# Substitutions in a minibinder against a cupin domain protein

The target is an (S)-ureidoglycine aminohydrolase cupin domain-containing protein from Burkholderiaceae.

Target sequence: MIRRYPAALLLASTLLCAGAHAQTLHPVKLSKAELAGPVFQRPGVVKESKDGNHTSDFTSYTSPDKVFQTGVYQSGPVREEIREAPGTPYTEFLYFLSGGVKLTSSDGTVMQVHAGEAVTLPKGWTGVYESSGYTKLYALYDPSAAAPAKPVQ

Starting minibinder, 67 residues: GVEPIEEVVEVESEDELYREAERILEEYRREYGGRITYYPPKRHYDRTYFTIYLDGKWLALFIFYVQ

Structure prediction before any mutation:
């Protein structure tokens, strides 16, 4: 089943809490103990093997409209060239728990981000993202991912 | 010019993702012919981005989710 709808279409969701059920929203925690490594053994971790590189992604929270997402991500060595418009498709906040990244913007400006440091990659950034391996906390903001909360069909 | 669009696409599998990306590309090629180029689908976390260009300028971005 395939559903398509405009990414920026905002529909006013009428939340009718007509007694079907009510759920309390709860905070989502990534504890220090889990971030030491066990988080990547949890259910729902997405693991990928590509070109000899192994990555693990644990999504800790995704907003219902998919605009906002947080998690923890682990990668081996990687080099990503983002040279074409529209550049990076979302804004991302990154905090490095271990390892780091070298960011070379399209004007040649080089920035090194180390463990214990944070950086924000704005939507539309073009450049080179490269690392010898890392573990990061991330928060991404992607208003283009906004979707109706209802089924298309 | 033509204003670029962004569209969300939900599919049930990775195979369906690639078939739909090919169908979308053919749809654009039917409209604009050889002026269409593209960047292949590229996965970022739980979503995959597919970008279409017209005369080298960004025309459309498709955001795929595999449920």
């Amino acid at each position: 089943m395939i559903r398509r709808y405009p990414a920026a279409l905002l529909l006013a969701s009428t939340l009718l809490c007509a007694g079907a059920h009510a759920q309390t929203l709860h905070p989502v925690k990534l504890s220090k103990a889990e971030l030491a490594g066990p988080v990547f053994q949890r259910p729902g971790v997405v693991k990928e093997s590509k070109d000899g590189n192994h990555t693990s992604d644990f999504t800790s929270y995704t907003s219902p409209d998919k605009v906002f997402q947080t998690g923890v991500y682990q990668s081996g060595p990687v080099r990503e060239e983002i040279r074409e418009a529209p550049g990076t498709p979302y804004t991302e906040f990154l905090y490095f728990l271990s390892g780091g990244v070298k960011l070379t913007s399209s004007d040649g400006t080089v920035m090194q981000v180390h463990a214990g440091e944070a950086v924000t990659l704005p939507k539309g950034w073009t450049g080179v993202y490269e690392s010898s391996g890392y573990t990061k906390l991330y928060a991404l903001y992607d208003p283009s991912a906004a979707a109706p909360a209802k089924p298309v069909q | 010019g033509v204003e670029p669009i962004e569209e969300v696409v939900e599919v049930e599998s990775e195979d369906e993702l690639y078939r739909e990306a090919e169908r979308i590309l053919e749809e654009y090629r039917r409209e604009y012919g050889g002026r269409i180029t593209y960047y292949p689908p590229k996965r970022h976390y739980d979503r995959t981005y597919f970008t279409i260009y017209l005369d080298g300028k960004w025309l459309a971005l498709f955001i795929f989710y595999v449920q």

All structures and binding outcomes described here are computed rather than measured.

## Trial 1: Tyr53→Phe

Binder Tyr53, in strand 4, rests against target Ala85 and hydrogen-bonds to its backbone. The Tyr53→Phe variant is predicted to bind about as well as the starting design, which remains the incumbent, the best design so far. Phe53 only grazes target Glu84 and Ala85. Two new contacts may offset the lost bond: binder Tyr39 hydrogen-bonds to target Glu84, and binder Thr51 meets target Pro86.

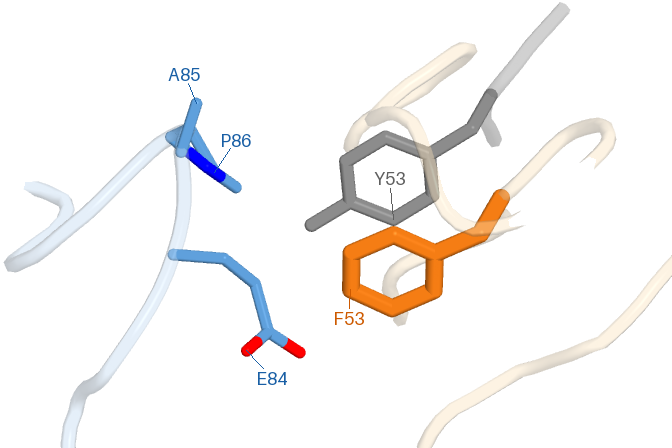
Tyr53→Phe, with the old side chain in gray, the new one in orange, and target Glu84, Ala85 and Pro86 in blue. Only one of the repeated predictions is pictured each time, with dashes for its possible hydrogen bonds; only those that persist from model to model count as bonds in the text.

## Trial 2: Tyr45→Asn

Binder Tyr45, in a loop, nestles among target Tyr73, Tyr90, Glu92, Tyr138 and Leu140, hydrogen-bonding to Glu92 and Lys136. The predicted effect of Tyr45→Asn is that binding gets far weaker. The variant cannot be placed reliably on the target, but asparagine is presumably too short to fill this largely aromatic pocket or reach its polar groups.

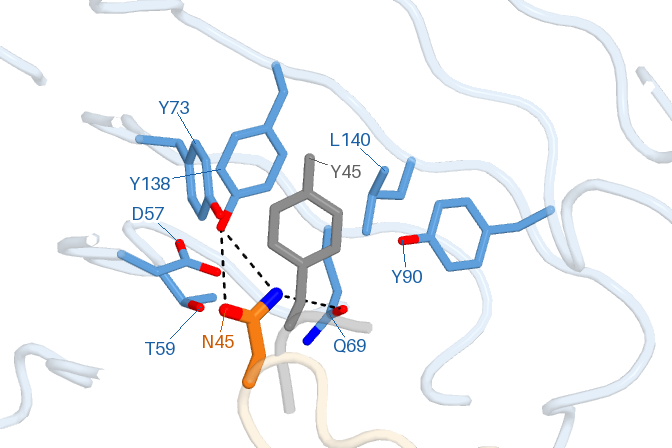
Tyr45→Asn, with target residues including Tyr73, Tyr90, Tyr138 and Leu140.

## Trial 3: Glu20→Lys

In helix 1, binder Glu20 touches target Ile2 and forms a salt bridge with target Arg4. For the Glu20→Lys variant, predicted binding persists essentially unchanged. Lys20 has no stable partner, while binder Val8 gains contact with target Ala147. Tolerance of a reversed charge suggests that the salt bridge contributes little.

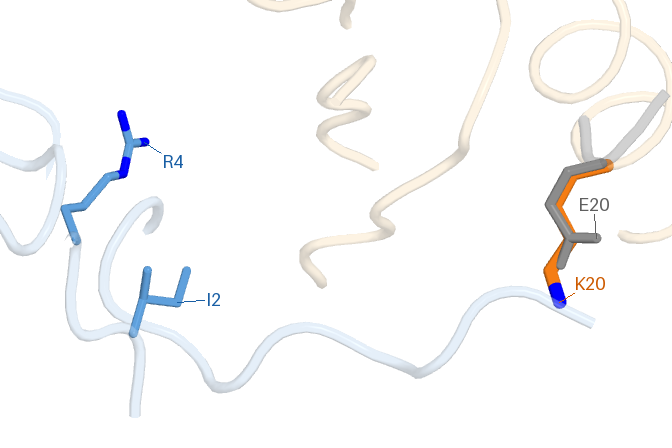
Glu20→Lys, shown with target Ile2 and Arg4.

## Trial 4: Ile63→Tyr

Binder Ile63, in strand 5, lies against target Ser144. In the predictions, Ile63→Tyr appears to be neutral. Tyr63 brushes target Lys66, Asp142, Ser144 and Ala145, so the larger ring seems to find no firm interaction on this mostly polar patch.

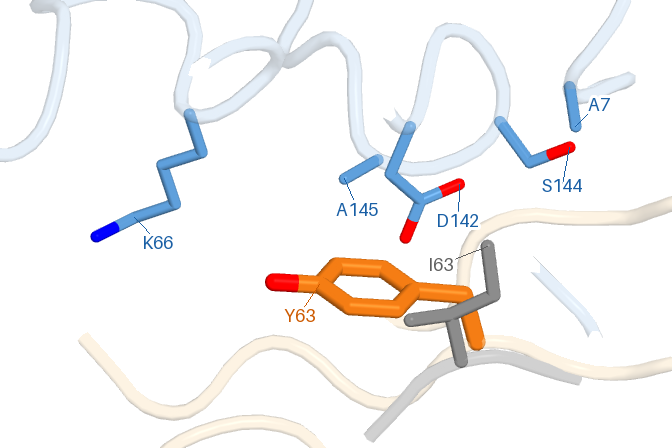
Ile63→Tyr, with target residues including Lys66, Asp142, Ser144 and Ala145.

## Trial 5: Tyr45→Phe

This substitution keeps the ring of binder Tyr45 and removes the hydroxyl, its means of bonding to target Glu92 and Lys136. Tyr45→Phe is predicted to bind more loosely than the incumbent. No dependable model of the complex emerges, so the importance of the hydroxyl is an inference from the original contacts.

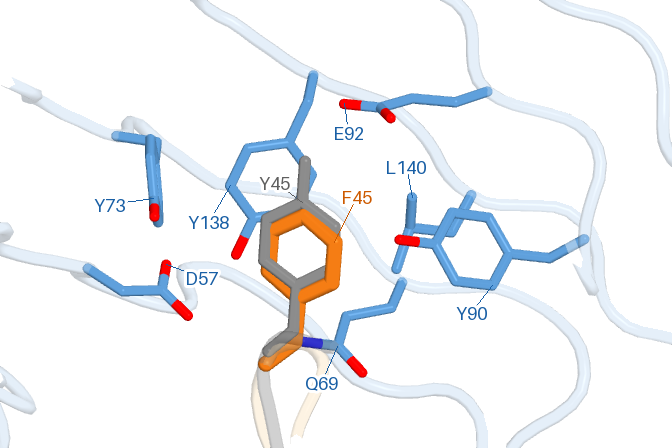
Tyr45→Phe, with target residues including Tyr73, Tyr90, Glu92 and Tyr138.

## Trial 6: Val9→Ile

Binder Val9, in strand 1, contacts target Arg4. Under Val9→Ile, modelled binding is largely unaffected. Ile9 instead makes marginal contact with Val152, at the opposite end of the target chain, and the extra methyl group apparently adds no useful packing.

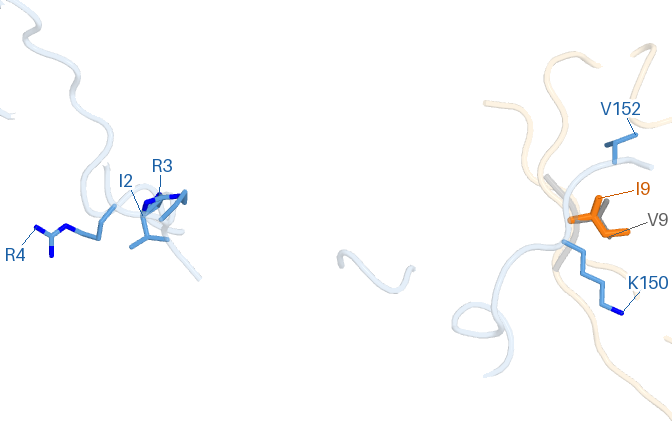
Val9→Ile, with target residues including Arg4, Lys150 and Val152.

## Trial 7: Ile63→Arg

A long, positively charged side chain replaces binder Ile63, whose only partner is target Ser144. The Ile63→Arg variant is predicted to bind far better and becomes the incumbent.

Arg63 forms a salt bridge with target Asp142, hydrogen-bonds to the backbone of target Pro89, and lies along Asp142, Ser144 and Ala145. Its charge and hydrogen-bond donors probably explain the gain, since the bulk of tyrosine brings none. These interactions seem to outweigh any repulsion from nearby target Lys123.

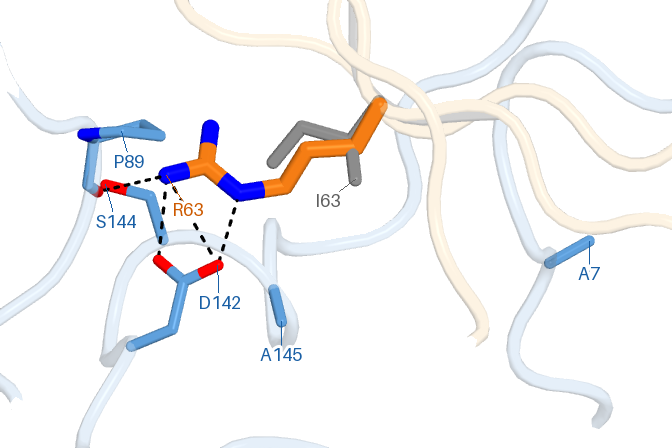
Ile63→Arg, with target residues including Pro89, Asp142, Ser144 and Ala145.

## Trial 8: Glu10→Ala

Binder Glu10, in strand 1, holds target Arg3 through a salt bridge and a hydrogen bond between backbones. The expected effect of Glu10→Ala is that binding gets neither stronger nor weaker, and the incumbent stays. Ala10 skims target Ala149, Lys150 and Val152. Binder Val8 gains packing against target Ala147 and Ala149 and a backbone hydrogen bond with Lys150, which may compensate for the loss.

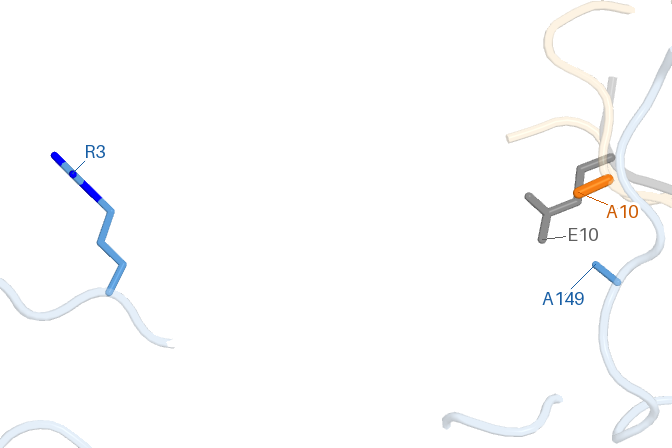
Glu10→Ala, shown with target Arg3 and Ala149.

## Trial 9: Tyr65→Phe

Binder Tyr65, in strand 5, leans on target Lys66 and makes no hydrogen bond to the target. For the Tyr65→Phe variant, predicted binding improves, and Phe65 is carried forward with Arg63. The ring keeps Lys66 and also reaches target Ala145. Removing an unpaired hydroxyl plausibly makes it easier to bury the ring against these nonpolar carbons.

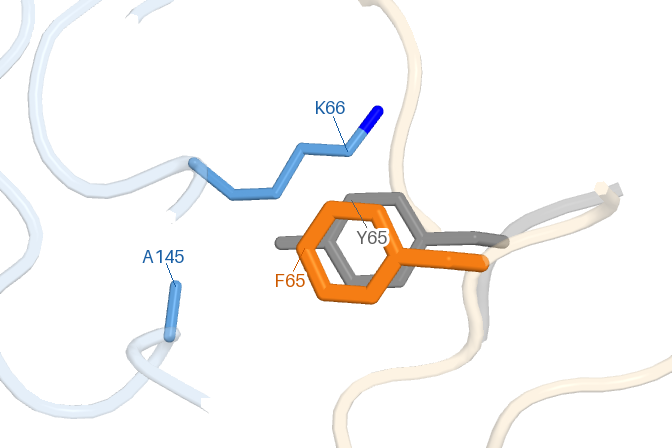
Tyr65→Phe, shown with target Lys66 and Ala145.

## Trial 10: Glu10→Arg

In the current incumbent, binder Glu10 has left target Arg3 and only grazes target Lys150. As modelled, Glu10→Arg appears to be neutral and is not kept. Arg10 lightly touches target Ala149, and binder Asp46 gains a salt bridge with target Lys66 without evident benefit. Position 10 seems too loosely engaged for its charge to matter.

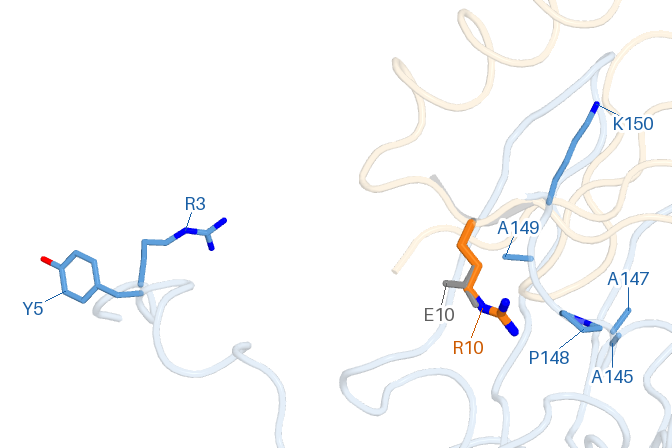
Glu10→Arg, with target residues including Arg3, Ala149 and Lys150.

## Trial 11: Tyr39→Lys

Binder Tyr39, in strand 2, has no consistent contact with the target. Tyr39→Lys is predicted to bind more tightly than the incumbent, and Lys39 joins Arg63 and Phe65. The lysine lies against target Glu84 and forms a salt bridge with it. A flexible, positive side chain probably suits this acidic loop residue better than a neutral ring does.

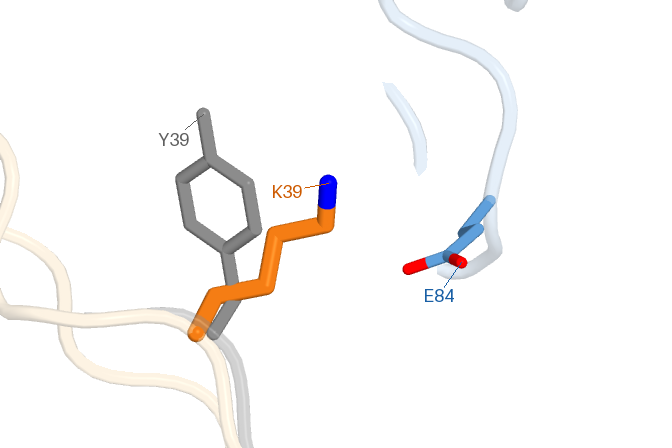
Tyr39→Lys, shown with target Glu84.

## Trial 12: Ile24→Leu

Binder Ile24, in helix 1, makes only glancing contact with target Lys150. Under Ile24→Leu, computed binding is about the same, so isoleucine stays. Leu24 has no lasting target contact, suggesting that the change in branching occurs outside the working interface.

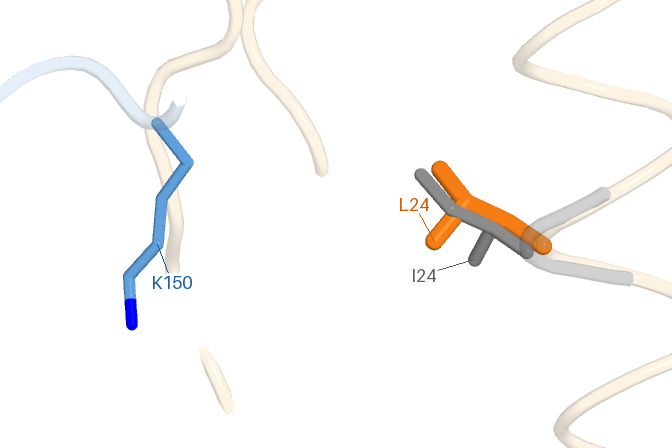
Ile24→Leu, shown with target Lys150.

## Trial 13: Glu7→Asp

Binder Glu7, in strand 1, just reaches target Lys150. The Glu7→Asp variant is expected to bind about equally well and is not retained. The shorter acid skims the target from Pro148 to Pro151. Neither acid forms a salt bridge with Lys150, which may be why length matters little.

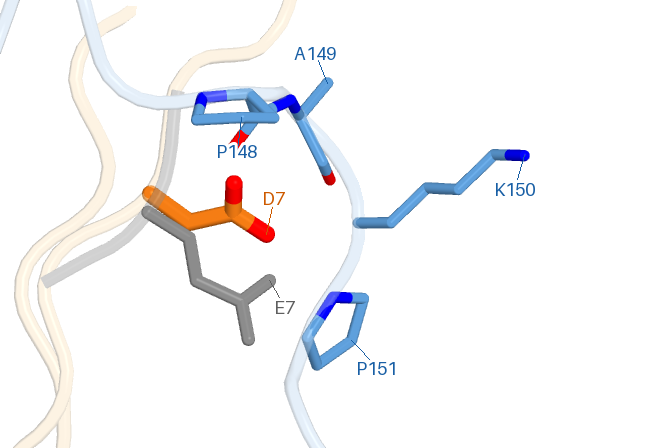
Glu7→Asp, shown with target Pro148, Ala149, Lys150 and Pro151.

## Trial 14: Leu61→Lys

Binder Leu61, in strand 5, lightly touches target Pro86 and Pro89. The predicted effect of Leu61→Lys is that binding gets weaker, so leucine stays. Lys61 settles against Pro86, but binder Trp58 loses its packing with target Ala85. A charge with no partner is probably a poor match for this nonpolar stretch of loop and may disturb the neighboring contact.

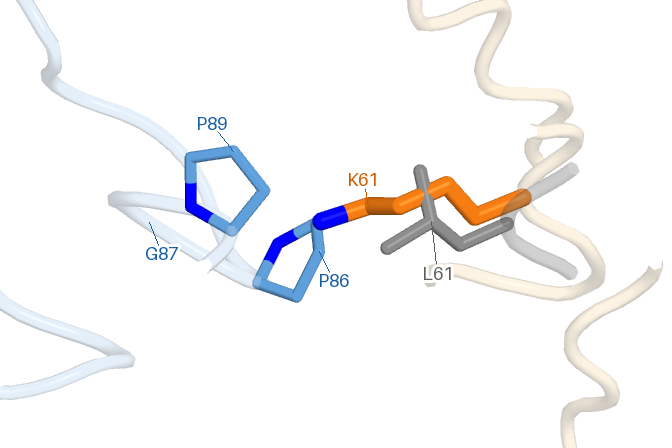
Leu61→Lys, shown with target Pro86, Gly87 and Pro89.

## Trial 15: Glu7→Gln

This substitution removes the charge of binder Glu7, which is in marginal contact with target Lys150. For the Glu7→Gln variant, modelled binding stays about level, and the incumbent stands. Gln7 rests against Lys150, and binder Glu20 gains contact with target Val152. Both partners lie in the target's C-terminal tail, which may be too mobile to reward extra packing.

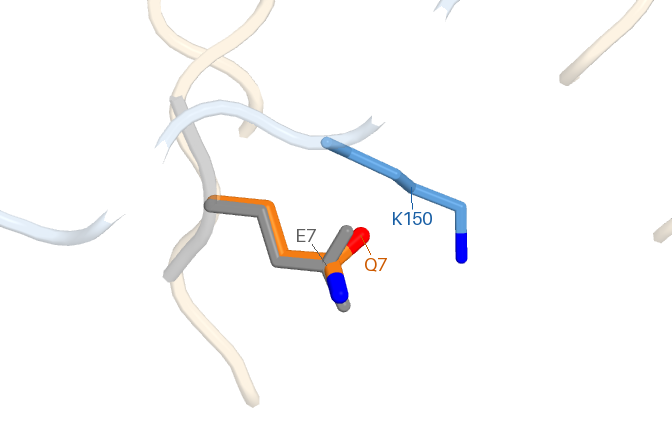
Glu7→Gln, shown with target Lys150.

## Trial 16: Tyr45→Phe

Tyr45→Phe is now made in a binder carrying Lys39, Arg63 and Phe65, where Tyr45 retains all its original contacts. In the predictions, it again appears to compromise binding, and tyrosine stays.

This time the ring can be placed. Phe45 keeps target Tyr90, Tyr138 and Leu140, but loses the packing with Tyr73 and Glu92 and the hydrogen bonds to Glu92 and Lys136. The hydroxyl thus seems to matter even with the added contacts elsewhere.

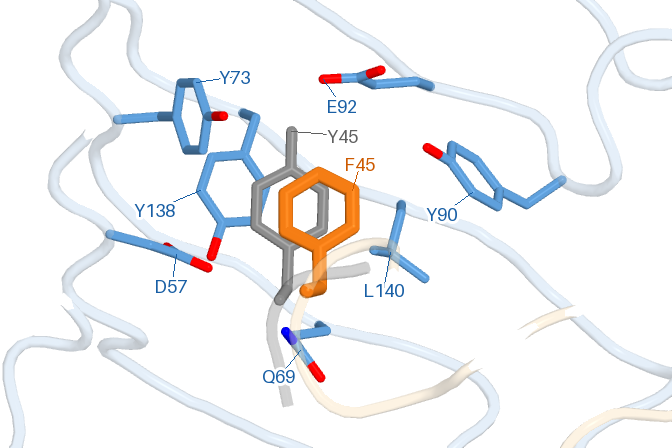
Tyr45→Phe, with target residues including Tyr90, Glu92, Tyr138 and Leu140.

## Trial 17: Glu10→Lys

Binder Glu10 now sits against target Ala149. In predicted binding, Glu10→Lys is hard to distinguish from the incumbent, which is retained. Lys10 makes the same contact, and an alanine partner offers little reason to prefer either charge.

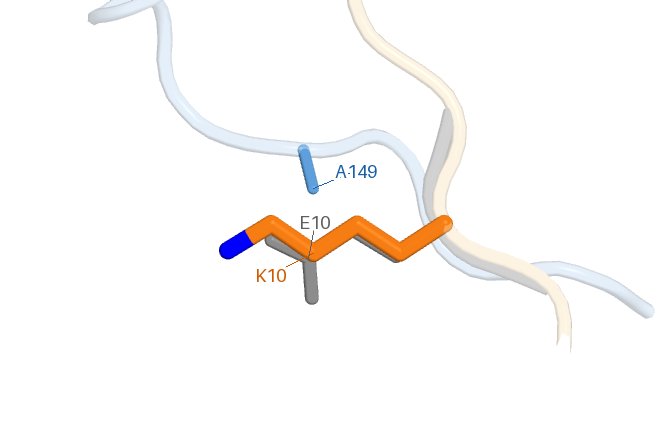
Glu10→Lys, shown with target Ala149.

## Trial 18: Thr51→Val

Binder Thr51, in strand 4, brushes target Pro86. Under Thr51→Val, predicted binding is essentially unaffected, and threonine stays. Val51 fits more closely against the proline, but the added nonpolar contact is perhaps too small to matter.

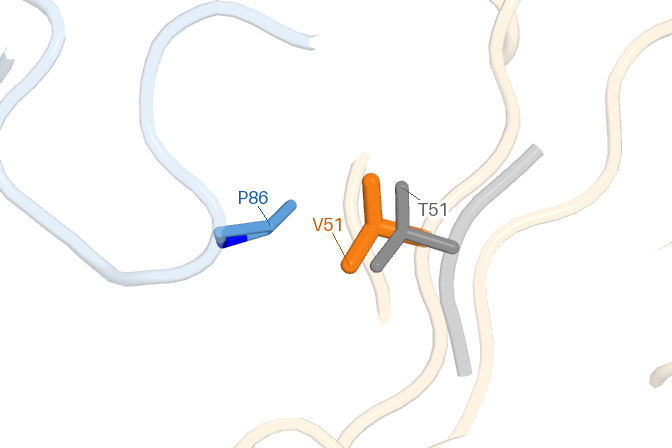
Thr51→Val, shown with target Pro86.

## The design with Tyr39→Lys, Ile63→Arg and Tyr65→Phe

The best design overall carries these three substitutions. It is predicted to bind far better than the starting design, and its interface is modelled with confidence.

Final sequence: GVEPIEEVVEVESEDELYREAERILEEYRREYGGRITYKPPKRHYDRTYFTIYLDGKWLALFRFFVQ

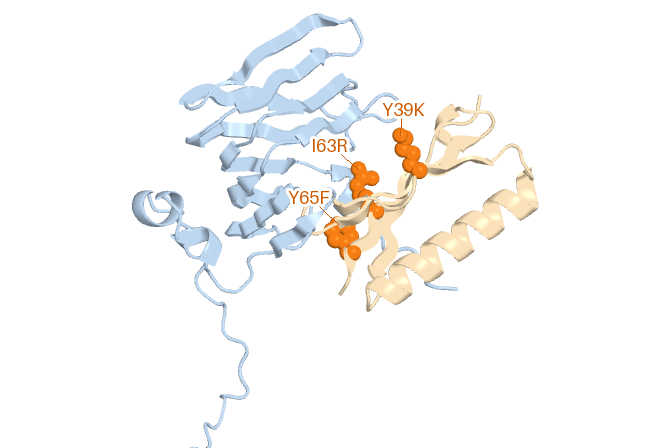
The final complex, with the target in pale blue, the binder in pale orange, and binder Lys39, Arg63 and Phe65 as orange spheres.

## What the predictions favor

The predictions favor tyrosine at binder position 45, with its ring in the target's aromatic pocket and its hydroxyl paired with target Glu92 and Lys136. They also favor positive side chains facing target acids, above all Arg63 at target Asp142, followed by Lys39 at target Glu84. At binder position 65, where the hydroxyl has no target partner, phenylalanine is preferred to tyrosine.

Binder Lys42, Arg43 and Arg47 likewise pair with target Glu80, Glu48 and Asp142, respectively, while binder His44, Tyr49 and Trp58 cover target loop residues from Ala85 to Tyr90. No trial varies these positions, so their value is inferred from contacts alone.

Binder positions 7, 9, 10, 20 and 24 tolerate the substitutions tried, and their partners shift between the two ends of the target chain, so those contacts are a doubtful basis for design. Conservative changes at 51 and 53 are also neutral. The predictions argue against replacing Tyr45 with a small residue, removing its hydroxyl, or putting lysine at position 61, where it faces the target's prolines with no acid to pair with.